An aspartate on one helix of the target, met by both an arginine and a histidine of the starting binder, marks this site on a phage tail assembly chaperone from Paraburkholderia. The binder is an 89-residue minibinder. Every structure here, and every gain, loss or tie, is computed rather than measured.

Target sequence: MNDRLPATQREKLFVVQPKETVVETDSFGAVTLRAMNVRRFRELSQKLNEERPEDFGYDILCEMARGPNGERFTASAIAGLPAHVLPDLRKLVDAAVLLCGHKPADAKKD

Starting binder: LSREKKNLTEEELRELLKVYWRAFRRYLMEKYGISEDEANLITIRSFSHAVFSPDMSGEEILREILKTYAIGEKDQEELVELIEEERRR

Co-folded model of the target and the binder:
């Protein structure tokens, strides 16, 4: 019997849930980061070639970060905040980059 | 060695960030043989820290980021020189 697998079974190879992590912050509470899909990652990476590097922190947070009640991080929302939130924004960017699959080189003892 | 903090125009800041972006990404790919995708992620992290760390110069932030990737002091100096060469282009 040469029965074809149902299309849904063959498609299960590519049904991958995006990884998520939760980052506790003093300023924003528990922020959920969700990995972006490959298309969105390529689109963000293209912005590095379009000469707007100052926007990348806002762009990656806008794409990946949600507050405890689903709040979005946008440049306009962040711009009005007191400056003491900046360490939490850096923490979130670090976690977002790690979630995209970047791993720093193993710590070198040398 | 340290870069003076300046009251830069928006356009001057963009040009400085382009210099860092080009030199940093090229250095990472050439020196450590990492993929373009990984170099882009490191670049995103580094420049996001520059935006979110107004009390630190771009060079100071770059050195802190390079330490987290176990890049040695000699290699850090090479990257700084590469960035200066890119600025003269």
């Amino acid at each position: 019997m040469n029965d074809r697998l149902p299309a849904t079974q063959r498609e299960k190879l590519f049904v991958v849930q995006p990884k998520e992590t939760v980052v506790e912050t003093d300023s924003f509470g528990a922020v959920t980061l969700r990995a972006m899909n490959v298309r969105r990652f390529r689109e963000l990476s293209q912005k590095l070639n379009e000469e707007r590097p100052e926007d990348f922190g806002y762009d990656i947070l806008c794409e990946m970060a949600r507050g405890p009640n689903g709040e979005r991080f946008t440049a306009s929302a962040i711009a009005g905040l007191p400056a003491h939130v900046l360490p939490d924004l850096r923490k979130l960017v670090d976690a977002a980059v790690l979630l995209c699959g970047h791993k720093p080189a193993d710590a070198k003892k040398d | 060695l340290s870069r003076e903090k300046k009251n830069l125009t928006e356009e001057e800041l963009r040009e400085l960030l382009k210099v860092y972006w080009r030199a940093f990404r090229r250095y990472l790919m050439e020196k450590y043989g990492i993929s373009e995708d990984e170099a882009n992620l490191i670049t995103i992290r580094s420049f996001s820290h520059a935006v979110f760390s107004p009390d630190m110069s771009g060079e100071e932030i770059l050195r802190e980021i390079l330490k987290t990737y176990a890049i040695g002091e000699k290699d850090q100096e090479e990257l700084v020189e590469l960035i200066e060469e890119e600025r003269r282009r």

Changes are always made to the binder, on the best design so far, and carry forward only where stated.

How does binding shift, if at all, with asparagine in place of His49?

Result: It is predicted to shift downward. His49, on binder helix 2, rests against target Arg90 and hydrogen-bonds to target Asp94, the aspartate marking the site. Asparagine may be too short to do both, though the design has no reliable pose to show this.

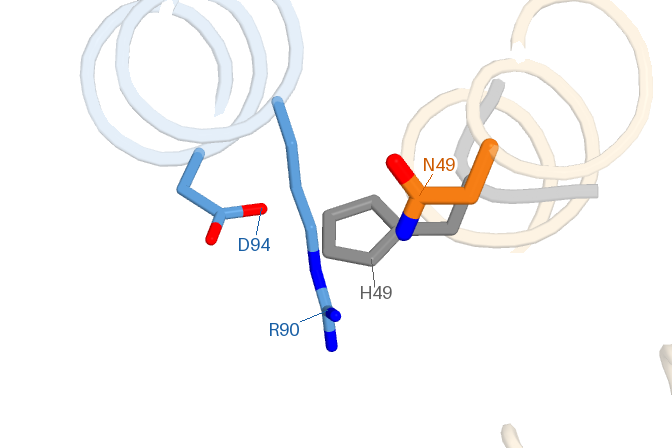
Asparagine (orange) in place of His49 (gray), with target Arg90 and Asp94 (blue). Here and below, any dashes link polar atoms that lie close in one sampled model; the text counts only contacts that most of the models share.

Is the design with tryptophan in place of Ser53 a stronger or weaker binder?

Result: Weaker, by prediction. This loop serine hydrogen-bonds to target Arg90. A bulky ring would remove its hydroxyl and might crowd the loop, but the new arrangement is uncertain.

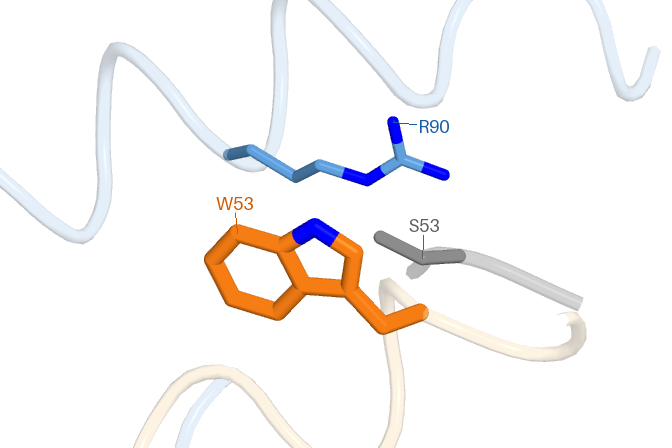
Tryptophan in place of Ser53, with target Arg90.

What is the expected outcome of serine in place of Leu41 and leucine in place of Ile44?

Result: Binding is likely impaired. On helix 2, Leu41 touches target Phe41, Cys100 and His102, while binder Ile44 meets target Leu44, Leu48 and Phe56. Nonpolar packing probably suffers, but no dependable pose emerges and neither change can be blamed alone.

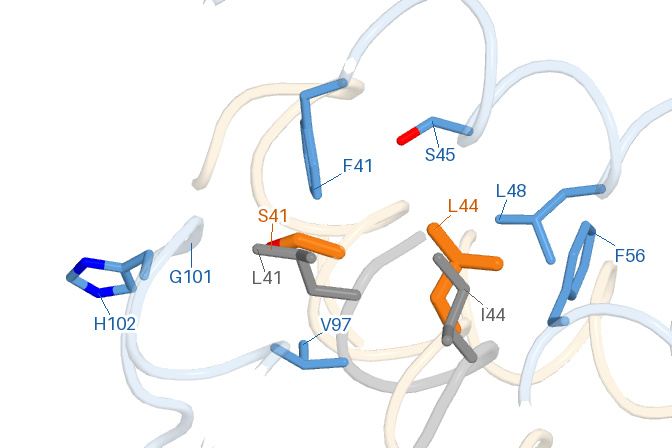
Serine in place of Leu41 and leucine in place of Ile44, with target Phe41, Leu48, Phe56 and His102.

Is there any binding benefit from aspartate in place of His49?

Result: None, it is a predicted liability. The new contacts are unresolved, but an acid would plausibly repel target Asp94, the histidine's hydrogen-bond partner.

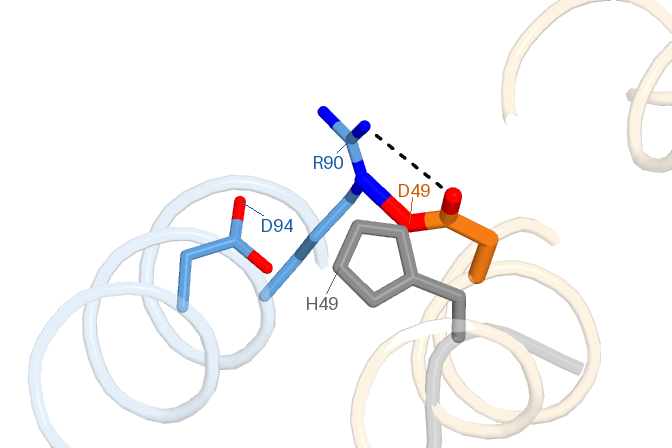
Aspartate in place of His49, with target Arg90 and Asp94.

Does glutamine in place of Leu41 raise, lower or preserve binding?

Result: It lowers predicted binding. The binder cannot be placed with confidence, but a polar amide presumably suits the patch around target Phe41 and Cys100 less well than leucine.

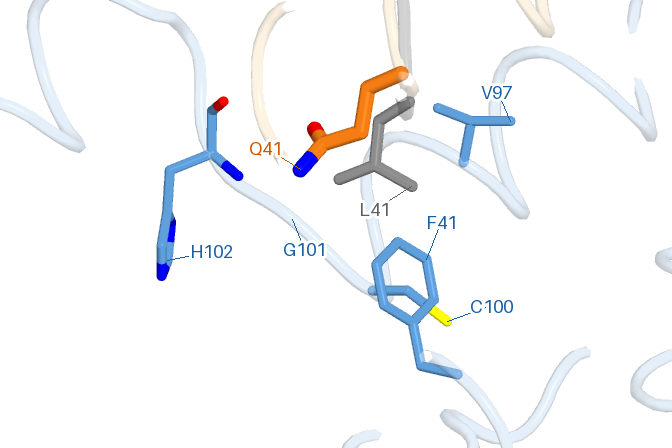
Glutamine in place of Leu41, with target Phe41, Val97, Cys100 and His102.

Do leucine in place of Glu38 and valine in place of Phe52 strengthen binding?

Result: No, modelled binding gets weaker. Glu38, on helix 2, hydrogen-bonds to target His102. The binder's loop residue Phe52 nestles among target Gly57, Tyr58, Leu61, Leu86, Leu89, Arg90 and Val93. Leucine cannot make that bond and valine fills less space, so either could matter; the resulting pose is unclear.

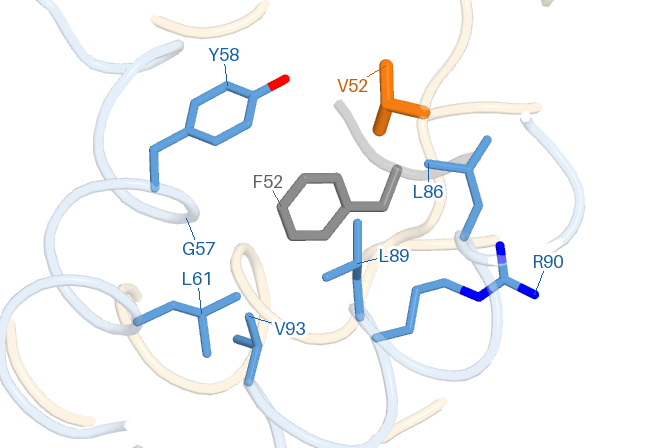
Valine in place of Phe52, laid onto the earlier pose, with target Tyr58, Leu61, Leu86 and Val93.

How does binding shift, if at all, with tryptophan in place of Asp37?

Result: It stays about level in the prediction. Asp37, on helix 2, touches target Phe41 and forms a salt bridge with target Arg42. Tryptophan keeps only the first contact, its broad ring perhaps offsetting the lost bridge. The change is not kept.

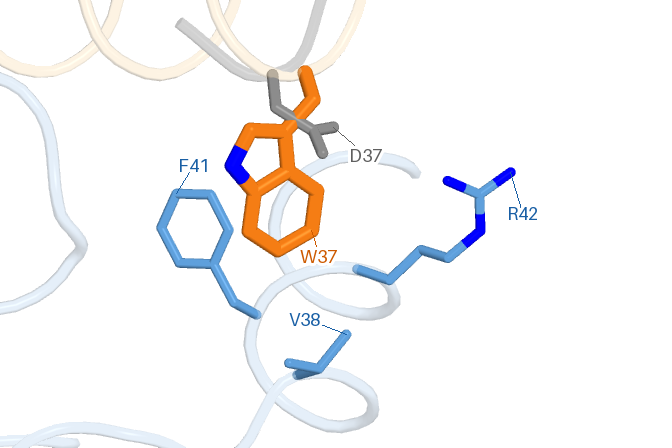
Tryptophan in place of Asp37, with target Val38, Phe41 and Arg42.

Does glutamate in place of His49 make a stronger or weaker binder?

Result: Weaker, as computed. Glutamate reaches farther than aspartate but would still bring negative charge toward target Asp94. Without a trustworthy pose, repulsion remains an inference.

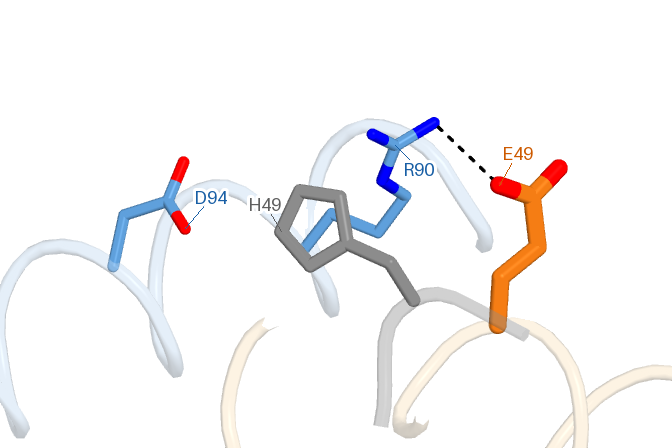
Glutamate in place of His49, with target Arg90 and Asp94.

What is expected from isoleucine in place of Arg45 and glycine in place of Phe52?

Result: Predicted binding is greatly impaired. Arg45, on helix 2, lies against target Val97 and forms a salt bridge with target Asp94. Isoleucine removes that charge, while glycine removes the loop's well-packed ring. The complex is poorly defined, and the two effects cannot be separated.

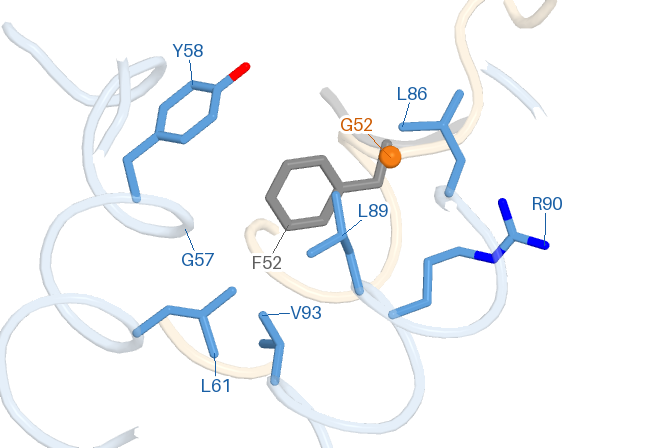
Glycine in place of Phe52, laid onto the earlier pose, with target Tyr58, Leu61, Leu86 and Val93.

Is there any benefit from phenylalanine in place of Leu41 and alanine in place of Ile42?

Result: None, the pair is a predicted liability. Both original helix 2 residues touch target His102. The ring may be too large or alanine too small, and no firm pose settles which.

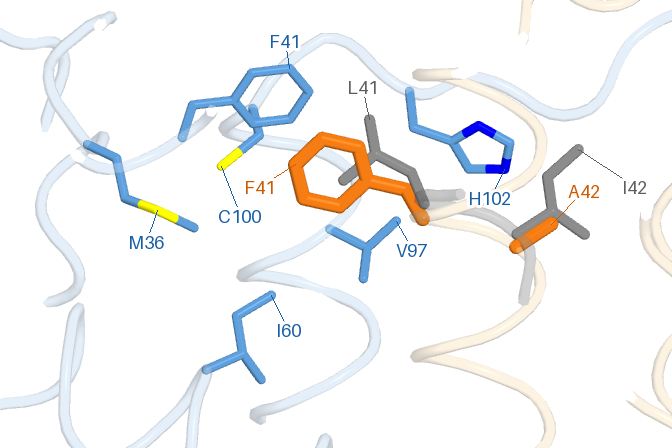
Phenylalanine in place of Leu41 and alanine in place of Ile42, with target Phe41, Val97, Cys100 and His102.

Does arginine in place of Tyr32 raise, lower or preserve binding?

Result: It raises predicted binding greatly, and this design replaces the starting binder as the best design so far. Tyr32, on helix 1, only grazes target Lys108, and arginine finds no lasting partner, so local contacts do not explain the gain. Elsewhere, binder Trp21 meets target Glu51, binder Arg22 forms a salt bridge with that glutamate, and binder Phe47 reaches target Pro53. Binder Arg14 escapes the like charge of target Arg52, while binder Trp21 and Arg25 lose contacts with target Asn49.

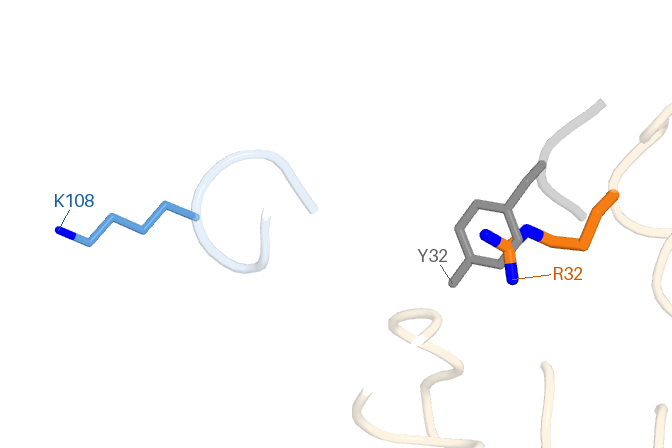
Arginine in place of Tyr32, with target Lys108.

Do glutamine in place of Glu38 and aspartate in place of Val51 strengthen binding?

Result: Yes, modelled binding strengthens, and both changes carry forward. In the preceding best design, Glu38 has no stable target contact. Glutamine, whose amide can both donate and accept hydrogen bonds, binds the backbone of target Gly101 and Lys103 and rests against target His102. In the loop, valine's contact with target Glu54 gives way to a salt bridge between the new aspartate and target Arg90. The pose also shifts, undoing the recent contacts with target Glu51 and returning binder Arg14 toward target Arg52. Neither change can take sole credit.

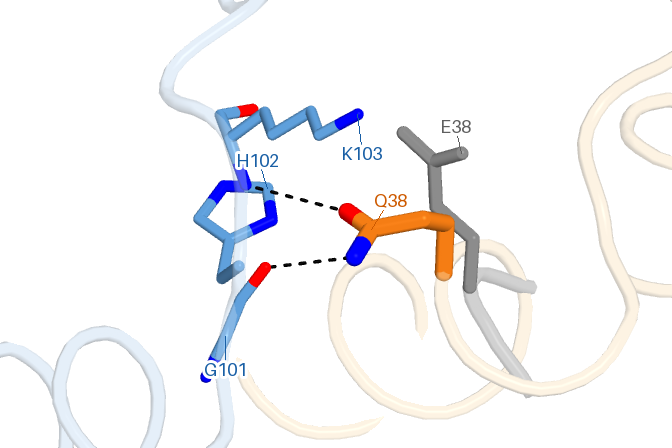
Glutamine in place of Glu38, with target Gly101, His102 and Lys103.

How does binding shift, if at all, with aspartate in place of His49 in this updated design?

Result: It is predicted to shift far downward. Histidine lies against target Arg90 and Asp94, with a backbone hydrogen bond to the first and another hydrogen bond to the second. Aspartate loses these and puts a like charge beside Asp94, a likely source of repulsion. Binder Ser48 also loses its backbone bond to target Arg90.

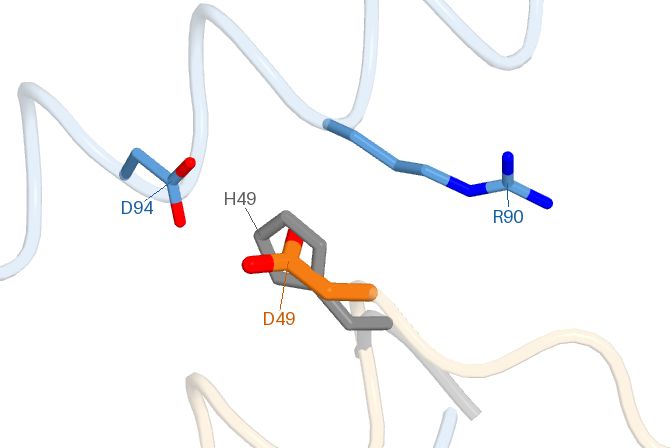
Aspartate in place of His49, with target Arg90 and Asp94.

Is the design with serine in place of His49 stronger or weaker than the best design so far?

Result: Far weaker, by prediction. Serine only brushes target Arg90 and leaves target Asp94 without the histidine's bond, while binder Phe47, Ser48 and Phe52 lose contacts too. Since serine is neutral, repulsion cannot explain every loss here; histidine's shape and hydrogen bonding probably matter in themselves.

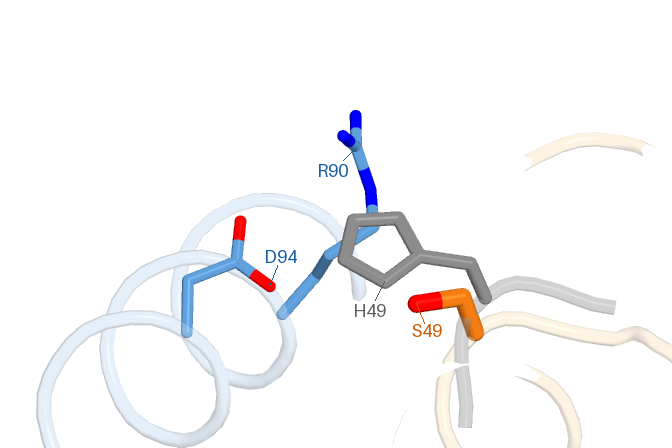
Serine in place of His49, with target Arg90 and Asp94.

What is the expected outcome of lysine in place of Arg25?

Result: Binding is likely comparable, and the change is not kept. On helix 1, lysine retains the positive charge and turns a glancing contact with target Asn49 into a hydrogen bond. Packing lost by binder Trp21, Arg45 and Phe52 may cancel that gain.

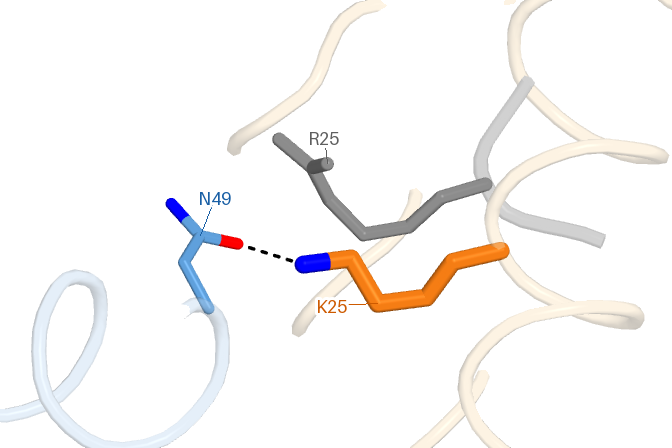
Lysine in place of Arg25, with target Asn49.

Is there any benefit from arginine in place of Trp21 and tyrosine in place of Thr68?

Result: None, together they are a predicted liability. Trp21, on helix 1, covers target Asn49, Pro53 and Phe56, whereas arginine meets target Leu48 and Phe56. The loop residue Thr68 has no consistent partner, and tyrosine scarcely reaches target Arg90. Charge beside nonpolar residues may be costly, as may lost packing on target Pro53, but neither change is tested alone.

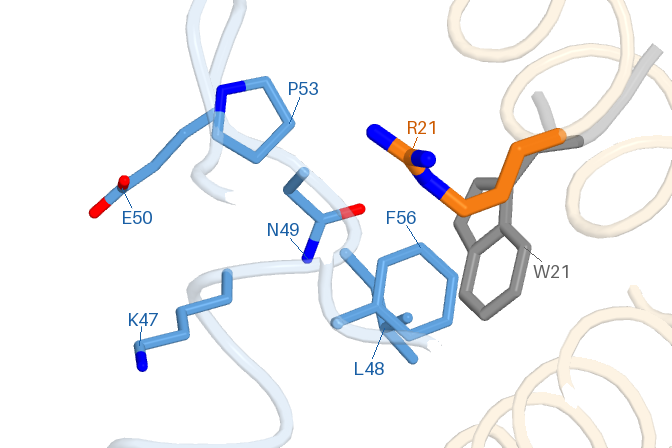
Arginine in place of Trp21, with target Leu48, Asn49, Pro53 and Phe56.

Does alanine in place of Trp21 raise, lower or preserve binding?

Result: It raises predicted binding, and the change is kept. Alanine still touches target Pro53 but gives up target Asn49 and Phe56. Binder Lys18 now meets target Glu50, and binder Arg22 meets target Asn49, suggesting that the smaller side chain lets helix 1 settle against this target loop.

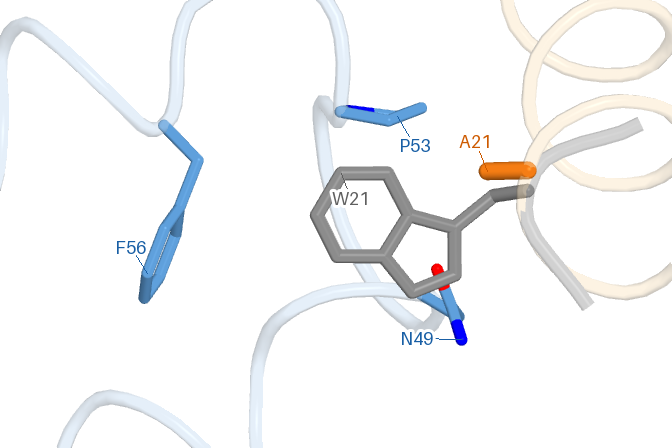
Alanine in place of Trp21, with target Asn49, Pro53 and Phe56.

The best design overall carries Ala21, Arg32, Gln38 and Asp51. It ranks far above the starting binder, and its interface is predicted with confidence.

Final binder: LSREKKNLTEEELRELLKVYARAFRRYLMEKRGISEDQANLITIRSFSHADFSPDMSGEEILREILKTYAIGEKDQEELVELIEEERRR

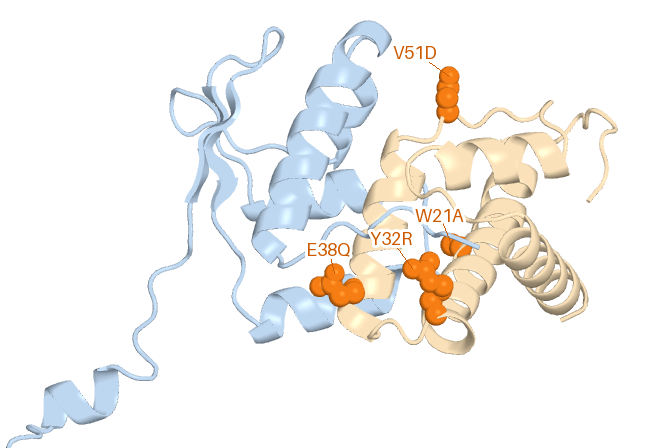
The final complex, with the target pale blue, the binder pale orange and side chains that differ from the start as orange spheres.

The predictions favor an interface carried by binder helix 2. Histidine at position 49, facing target Arg90 and Asp94, outperforms asparagine, serine and both acids. Leucine at binder position 41 suits the patch around target Phe41 and Cys100, where a polar replacement fares worse. Binder Ile42, Ile44, Arg45 and Phe52 also seem worth keeping for their packing and, for arginine, its salt bridge to target Asp94, though each is changed only in a pair.

Around this core, the predictions favor a small alanine at binder position 21 against target Pro53, and arginine at 32, whose benefit is unexplained given that it ends up beside the like charge of target Lys108. They also favor binder Gln38 and Asp51 together, although only the glutamine's contacts persist in the final complex. They argue against acids facing target Asp94, tryptophan at binder position 53, and paired changes that strip away the ring of binder Phe52.